Editing an antibody Fv against a HigA family antidote protein

The target, a HigA family addiction module antidote protein from Alphaproteobacteria: MPRTRTHPGEVLREEFMKPLNLSANALALALRVPATRIGDIIRTEKPRAVTADTAIRLARYFGTSPEFWLNLQSAYDLSCTLADRGAAIERDVRPRKEVAA

The starting Fv, heavy and light variable domains: VH: DVQLQESGPSLVKPSQTLSLTCSVTGDSKTLVLWSWIRKFPGNRLEYMGYVLSKRINVYNPSLKSRISITRDTSKNQYYLDLNSVTTEDTATYYCANNFQGYWGQGTLVTVSA VL: DIVLTQSPATLSVTPGNSVSLSCRASQSVFNFLHWYQQKSHESPRLLIKYASTLESGIPSRFRGRGRGTRFRLSINSVETEDFGMYFCQQRLGTVLTFGGGTKLEIK

Here is the predicted structure of the unmutated complex.
Amino acid sequence: MPRTRTHPGEVLREEFMKPLNLSANALALALRVPATRIGDIIRTEKPRAVTADTAIRLARYFGTSPEFWLNLQSAYDLSCTLADRGAAIERDVRPRKEVAA
Amino acid sequence: DVQLQESGPSLVKPSQTLSLTCSVTGDSKTLVLWSWIRKFPGNRLEYMGYVLSKRINVYNPSLKSRISITRDTSKNQYYLDLNSVTTEDTATYYCANNFQGYWGQGTLVTVSA
Amino acid sequence: DIVLTQSPATLSVTPGNSVSLSCRASQSVFNFLHWYQQKSHESPRLLIKYASTLESGIPSRFRGRGRGTRFRLSINSVETEDFGMYFCQQRLGTVLTFGGGTKLEIK
């Protein structure tokens, strides 16, 4: 069972760009960003993070809140980090000891 | 142009599920966010949430255990289900689009025994 | 949640005069603040997007300004069709919120 959450680039591609028949180049022009930024965000392999700057541009263009995009990114990052580094972090960091009742 | 129209019951008993339909007509291909908003007696507006074209949704946390917004693309309709209603859910319910530039006419739903 | 406080709650004006309505946010929303009008027995109508951008079809006597936490909607030379409720809405946070409204009524 996969534990990773959906990257905001997949949401952008599948829920916004495809239904609207909107190419990466057309979106990049509308957002006033380089076309490579959009391509890198929506690619399936090693997608690039949506930054606050990009989240604000996407929100303004599509009518979402900026936090919609940033929350997706945060959930993705957490899920990936837990999968890749969770066991190592558990070994490295002990919980602060609770006071016994 | 795009037109939105709410339909459903005007009276619902407490503890039941309120179910409404929004029918969308006209050129709606630029609409991605399918929203529900309600207006209480006393003129307070509450944004209830939205659904995207599939299973991604955003709900007001005050409602998230009770609310479901779903969509049927083939019928050009989307739906509100609000579970376990009380008299405090009496309101006029509106469907609206991405930027809430298009709104339905609204439907008053009264929750009363 | 981001709380929007509108003032005054009611504003009485004679047609032809100008008015200004206030909306204050509990934290900065930058320019992610929108204004709606709702007349009796009608659906809300979007007037202004992003603090100051007039929606298509809205008369130029409406003007929005502000950024951050303090916003105003101005109506120059109020017409009889302008009476009704006015709401601000923030769209910065995931939880979208409205202000409590200002009722604009004939003096």

The site is mostly helical. In the starting model, heavy-chain CDR-H1 and CDR-H2 rest on target V11, E15, F16, L20 and F68, while the light chain meets target I56, R60, P66, E67 and N71. Both chains reach the target loop around G63. Residues are numbered sequentially along each chain, without an antibody numbering scheme.

All structures here are predicted, and every binding outcome is computed from their interfaces rather than measured. Each round is built on and compared with the reference, the best design up to that point.

1. Heavy-chain Y50D and L52Y alter CDR-H2, where Y50 grazes target F68 and L52 packs on target E15 and F16. The predicted effect is neutral, and the reference stays. Y52 lies against target F16 and F68, D50 has no stable contact, and heavy-chain L33 loses target T64. An aromatic ring plausibly stands in for leucine beside two phenylalanines, though the two edits could also be offsetting each other.

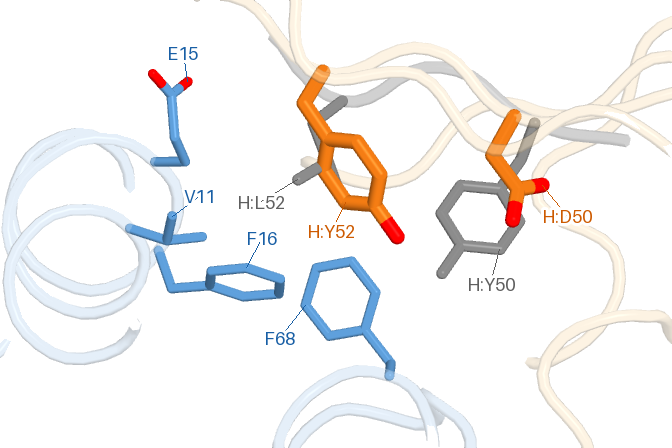
Heavy-chain L52Y and Y50D near target V11, E15, F16 and F68, with old side chains in gray, new ones in orange and target residues in blue. Only one of the repeated predictions is pictured each time, with dashes for its possible hydrogen bonds; the text goes by what most predictions agree on, which may be fewer bonds.

2. The edits are heavy-chain L33H, L52Q and F99L. L33 rests on target T64, L52 on target E15 and F16, and F99 on target G63. Predicted affinity decreases, and the edits are dropped. The model cannot place this variant reliably, so its contacts are unknown. Making two packing leucines polar may weaken the nonpolar contact, but the edit at 99 could contribute too.

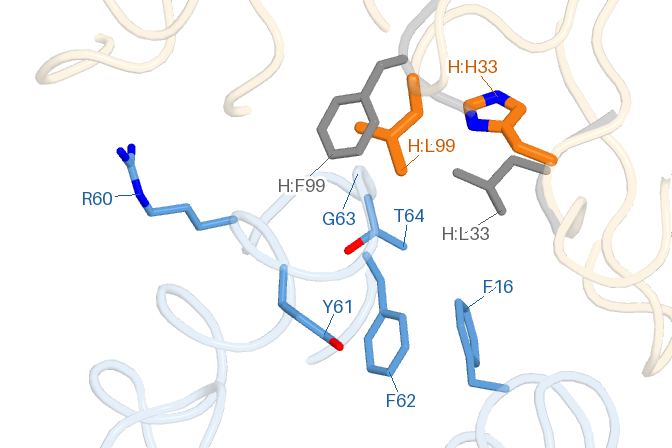
Heavy-chain F99L and L33H, laid onto the reference pose, with target F16 and R60 through T64.

3. Heavy-chain Y50R and L52A come with light-chain R91K. Y50 brushes target F68, L52 packs on target E15 and F16, and R91 hydrogen-bonds to the backbone of target G63. The predicted effect is negative, so the reference holds. No dependable pose emerges. Alanine offers less packing surface than leucine, and lysine keeps arginine's charge without its reach or its spread of hydrogen-bond donors; either might matter, as might the new charge at 50.

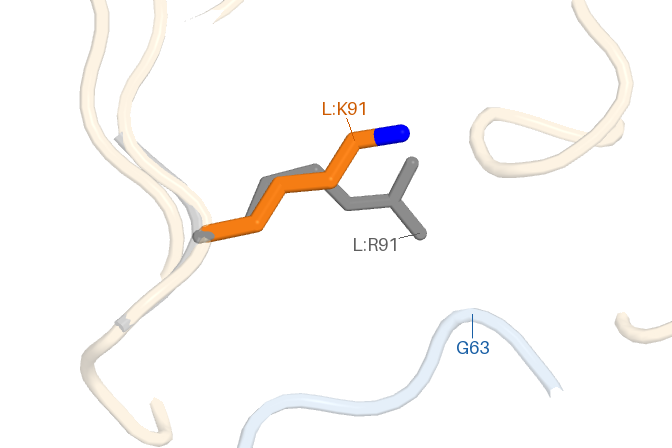
Light-chain R91K, laid onto the reference pose, beside target G63.

4. Heavy-chain L52E, V58D and F99S replace residues that pack, respectively, on target E15 and F16, on F68, and on G63. Predicted affinity decreases sharply, and nothing is kept. The binding pose is uncertain. A possible cause is that two carboxylates would sit by a largely nonpolar patch that already carries the negative charge of target E15.

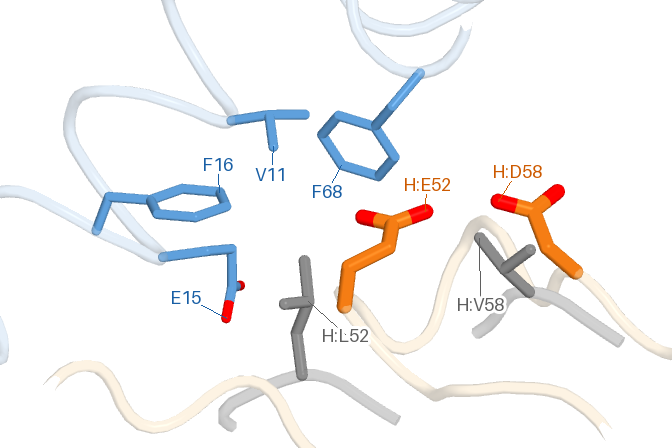
Heavy-chain L52E and V58D with target V11, E15, F16 and F68.

5. This round combines heavy-chain Y50R and I56V with light-chain G93K. I56 packs on target V11, E15 and F68, whereas Y50 only skims target F68 and G93 skims target S65 and E67. The predicted effect is strongly negative, leaving the reference in place. There is no trustworthy pose to inspect. Y50R also appears in round 3, which casts suspicion on a long cation near target F68, but it has company both times.

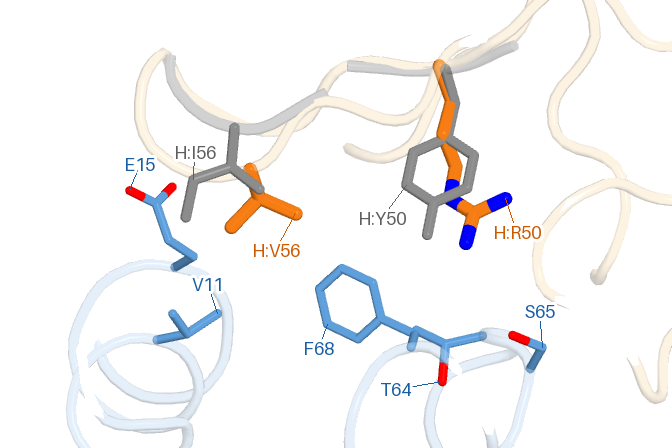
Heavy-chain I56V and Y50R, laid onto the reference pose, with target V11, E15, T64, S65 and F68.

6. Heavy-chain L33V shortens a residue that packs on target T64, and light-chain R91P replaces the hydrogen-bond donor to the target G63 backbone. A large decrease in predicted affinity follows, and both are discarded. The model settles on no clear pose. Proline cannot donate that bond and may distort CDR-L3, while valine may fall short of target T64.

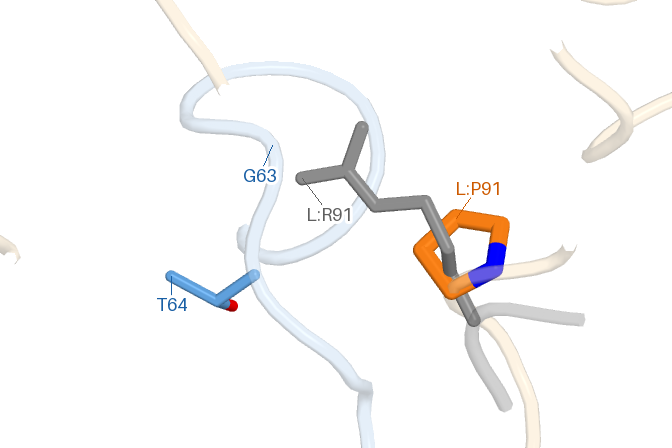
Light-chain R91P beside target G63 and T64.

7. Heavy-chain T30Y is paired with light-chain T94N. T30 lies at the edge of target L20; T94 hydrogen-bonds to target N71 and, through its backbone, to target E67. Predicted affinity decreases, and the reference is unchanged. With the pose unresolved, the cause is open: tyrosine may crowd CDR-H1, or asparagine may fit the polar network at 94 less well.

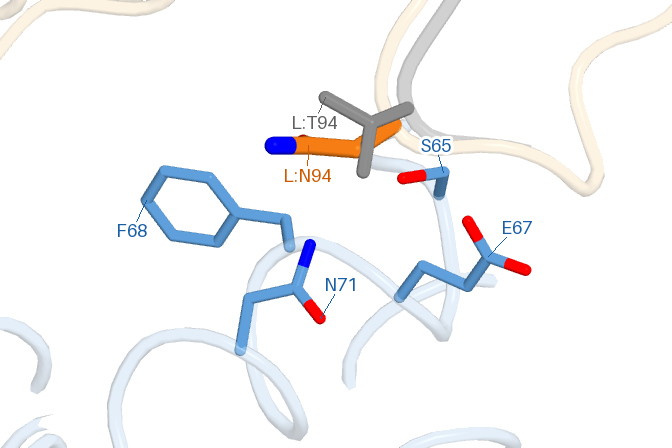
Light-chain T94N with target S65, E67, F68 and N71.

8. Heavy-chain F99Q joins light-chain F32W and T94E. F99 packs on target G63, F32 packs on target I56 and P66, and T94 bonds to target E67 and N71. The predicted effect is positive, and this variant becomes the reference. Q99 hydrogen-bonds to the backbone of target Y61 and F62 and packs on F62 and G63. W32 spans target A59, R60 and P66, while E94 keeps both hydrogen bonds and adds packing on target E67. An amide probably suits exposed backbone, and the larger indole can cover more of the helix, but the three edits share the credit.

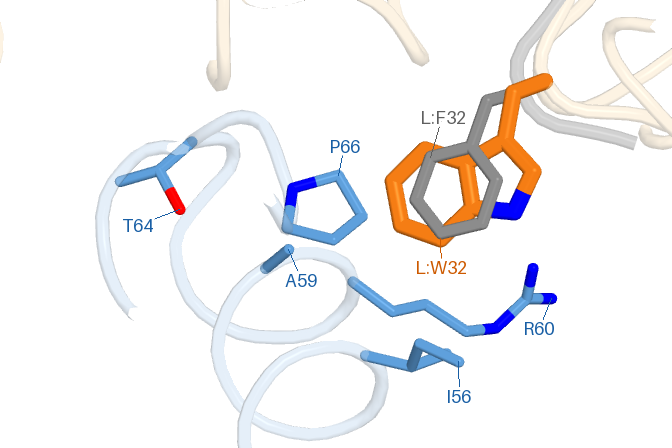
Light-chain F32W with target I56, A59, R60, T64 and P66.

9. Histidines enter through heavy-chain T30H and L52H. T30 grazes target L20, and L52 now packs on target E15, F16 and F68. Predicted affinity decreases, so neither is carried forward. H30 packs on target L20 and light-chain E94 on target N71, but H52 retains only target F68. Heavy-chain V32 also loses target L20, and heavy-chain Q99 its packing on target F62. The polar imidazole may cover this patch less well than leucine or tyrosine.

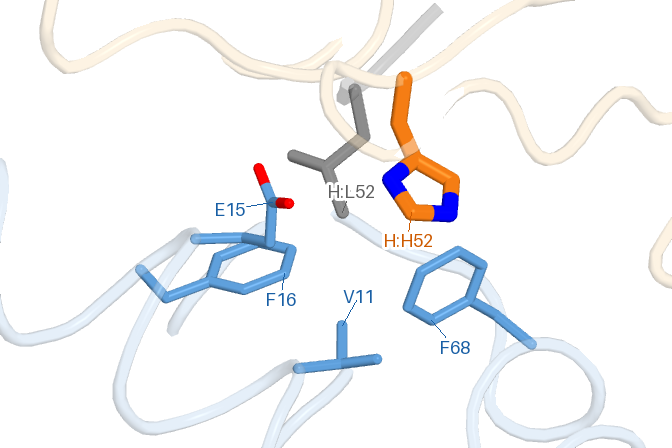
Heavy-chain L52H with target V11, E15, F16 and F68.

10. Light-chain W32D and Y50D exchange two aromatics for acids. W32 covers target A59, R60 and P66, and Y50 packs on target R60. The predicted effect is strongly negative, and the reference stands. D50 forms a salt bridge with target R60 and light-chain N31 hydrogen-bonds to it, but D32 scarcely reaches it. Heavy-chain L33 leaves target T64, and the bonds from light-chain R91 to target G63 and light-chain E94 to target E67 disappear. The ion pair apparently cannot repay the lost aromatic packing and hydrogen bonds.

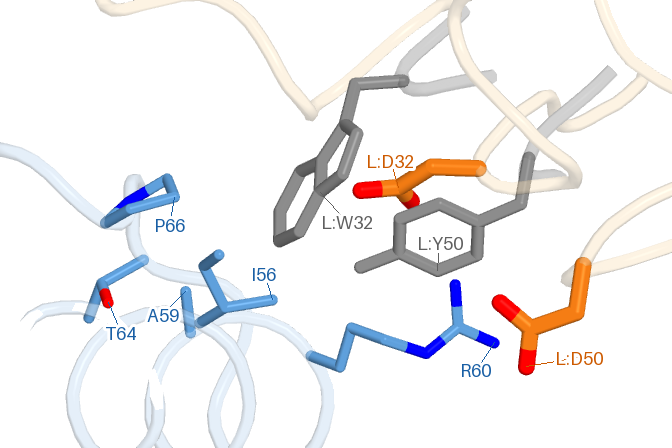
Light-chain W32D and Y50D with target I56, A59, R60, T64 and P66.

11. Heavy-chain K29D changes a residue at the fringe of target P19 and L20, and light-chain Y50E changes the ring lying on target R60. Predicted affinity decreases; the reference is retained. D29 stays peripheral, and heavy-chain L33 loses target T64. Salt bridges form between E50 and target R60 and between heavy-chain R71 and target E15. Together with round 10, this suggests that a ring serves better than an acid at light-chain 50, although neither round isolates the position.

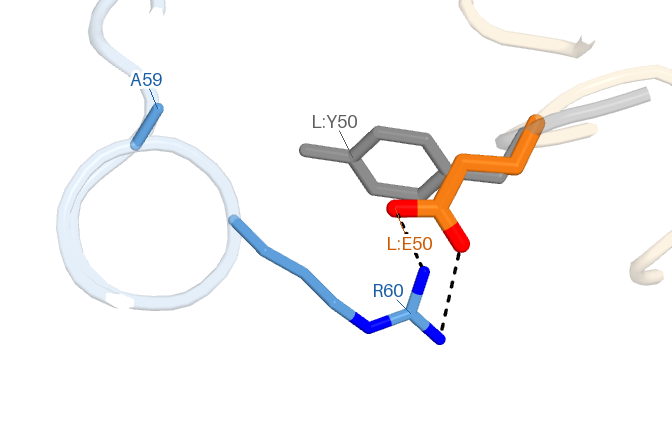
Light-chain Y50E with target A59 and R60.

12. The edits are heavy-chain T30G and light-chain G93S. T30 makes only glancing contact with target L20, as G93 does with target S65 and E67. Predicted affinity increases greatly, and the variant is the new reference. Both new residues remain marginal contacts. Elsewhere on the heavy chain, L33 gains target F68, I56 trades target V11 for L72, V32 loses target L20, and L52 loses target F16. These contacts do not explain so large a gain; moving a glycine from one loop to another may let the loops settle differently.

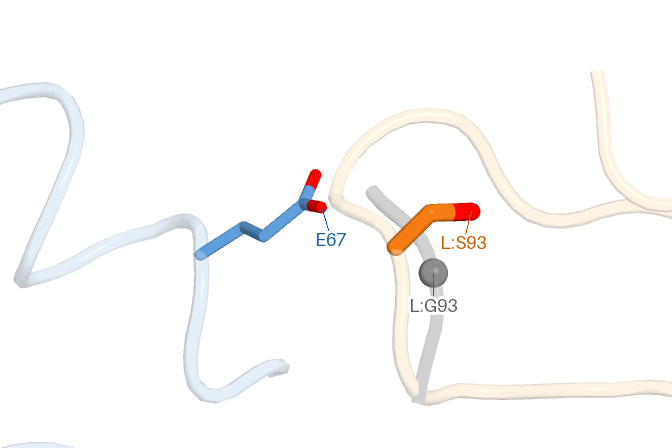
Light-chain G93S beside target E67.

13. Heavy-chain Y50H and light-chain L92N replace a tyrosine that now packs on target F68 and a leucine that packs on target P66. The predicted effect is strongly negative, and both are rejected. The Fv shifts its pose, with H50 hydrogen-bonding to target E15 and N92 finding no lasting partner. Losing a nonpolar support on each chain may be what lets it move.

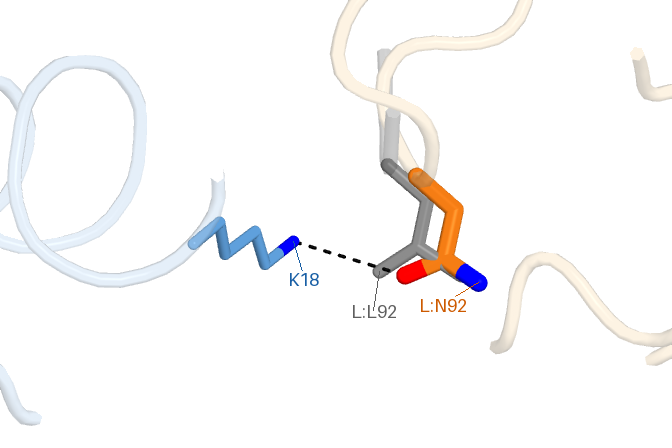
Light-chain L92N, with the old binder laid onto the new pose and target K18 drawn.

14. Heavy-chain R55D and light-chain N31D introduce two aspartates. R55 hydrogen-bonds to target T6 but sits near the like charge of target R3, and N31 has no consistent contact. Predicted affinity increases, so both enter the reference. D55 makes a backbone hydrogen bond with target R5, and D31 forms a salt bridge with target R60. Relieved repulsion and the new ion pair may each help. Unlike in rounds 10 and 11, the acid reaches target R60 with both neighboring aromatics intact.

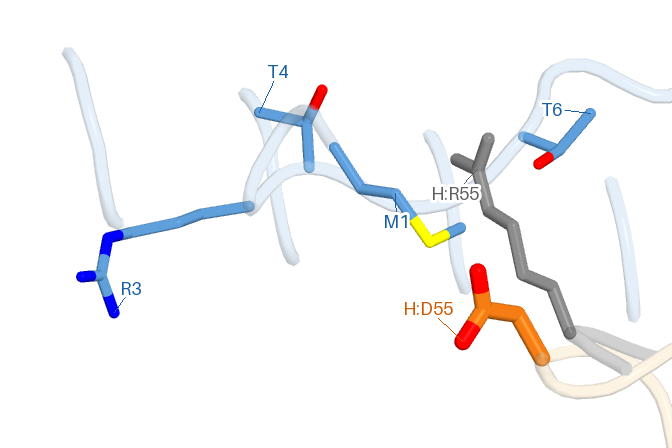
Heavy-chain R55D with target M1, R3, T4 and T6.

15. Heavy-chain K29Y accompanies light-chain W32K. K29 skirts target P19 and L20, while W32 packs on target A59, R60 and P66. Predicted affinity decreases steeply, and the reference remains. Y29 is still peripheral, but K32 puts a positive charge near target R60. Light-chain R91 loses its bond to target G63, and light-chain E94 its packing on target E67. Repulsion may contribute, yet the variant with aspartate at 32 also fares badly, which points to the missing ring.

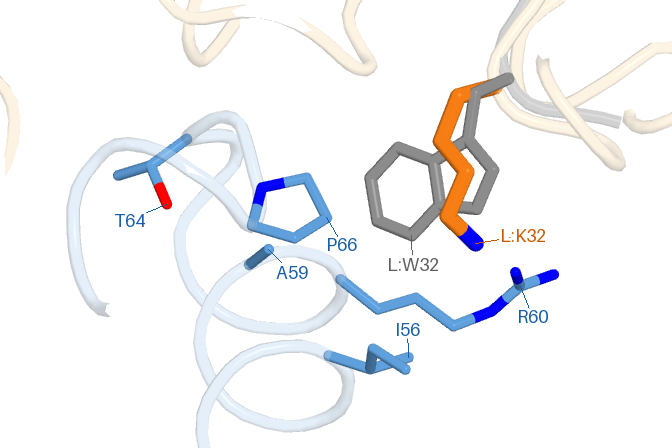
Light-chain W32K with target I56, A59, R60, T64 and P66.

16. Heavy-chain V32E and light-chain L92I alter residues that pack on target E15 and F16 and on target P66, respectively. The predicted effect is negative, and neither is kept. E32 preserves the packing but brings its charge close to target E15. I92 only brushes target S65, P66 and E67, and light-chain E94 loses contact with target F68. Charge repulsion and isoleucine's different branching are both plausible costs.

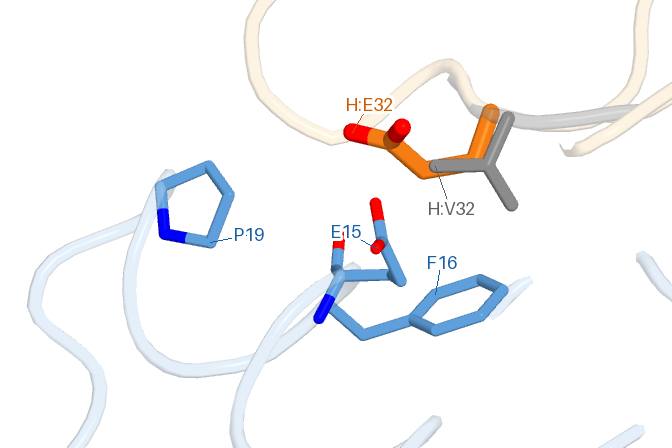
Heavy-chain V32E with target E15, F16 and P19.

17. The heavy chain receives G30D, L33V and Y50M. G30 lightly touches target F16 and L20, L33 packs on target T64 and F68, and Y50 packs on target F68. Predicted affinity decreases by a wide margin, so the reference is kept. D30 packs on target L20, V33 switches to target F16, and M50 stays on target F68. Light-chain E94 gains packing on target N71, while heavy-chain I56 loses target L72. Giving up glycine's flexibility or leucine's reach could be responsible; L33V also features in the large drop of round 6.

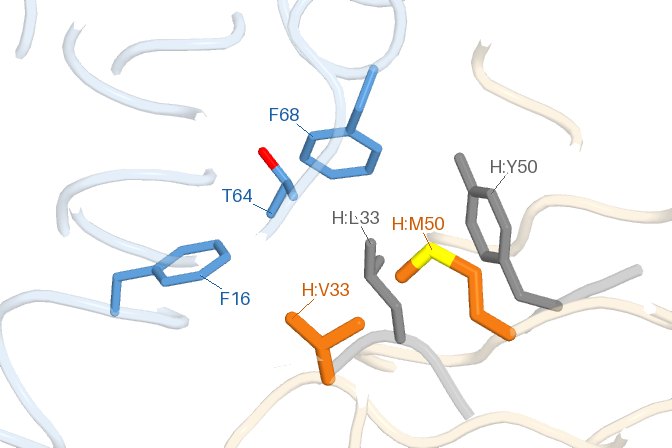
Heavy-chain L33V and Y50M with target F16, T64 and F68.

The best design overall is the reference from round 14: VH: DVQLQESGPSLVKPSQTLSLTCSVTGDSKGLVLWSWIRKFPGNRLEYMGYVLSKDINVYNPSLKSRISITRDTSKNQYYLDLNSVTTEDTATYYCANNQQGYWGQGTLVTVSA VL: DIVLTQSPATLSVTPGNSVSLSCRASQSVFDWLHWYQQKSHESPRLLIKYASTLESGIPSRFRGRGRGTRFRLSINSVETEDFGMYFCQQRLSEVLTFGGGTKLEIK

It carries heavy-chain T30G, R55D and F99Q with light-chain N31D, F32W, G93S and T94E. Its interface is modelled with confidence, and its predicted affinity is far above that of the start.

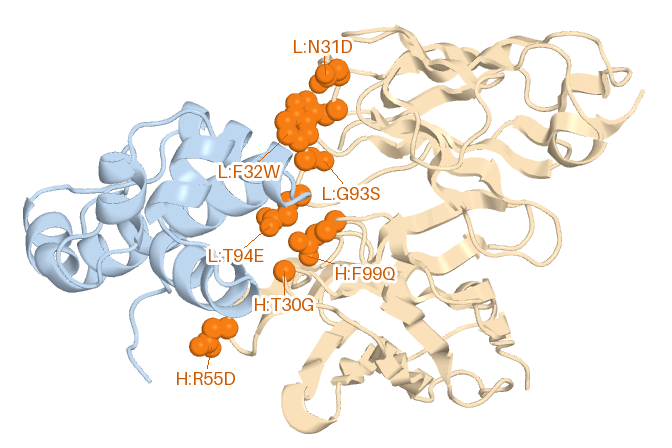
The final complex, with the target in pale blue, the binder in pale orange and side chains that differ from the start as orange spheres.

Because edits always come in groups, preferences at single positions are inferences. On the target surface formed by E15, F16, T64, F68 and L72, the predictions favor uncharged packing residues: heavy-chain V32, L33, Y50, L52 and I56. Around target A59, R60 and P66 they favor the aromatics light-chain W32 and Y50, with light-chain L92 on the proline and an acid alongside at light-chain 31.

The favored polar contacts are heavy-chain Q99 and light-chain R91 to the backbone of target F62 and G63, and light-chain E94 to target E67 and N71. Near the target's arginine-rich N-terminus, aspartate appears preferable to arginine at heavy-chain 55. Glycine at heavy-chain 30 and serine at light-chain 93 bring a large predicted gain as a pair, despite little direct contact.

The predictions disfavor trading the light-chain aromatics for charges, even when a salt bridge results. They also argue against like charges beside target E15 or R60, replacing light-chain R91, and shortening or reshaping the leucines at heavy-chain 33 and light-chain 92.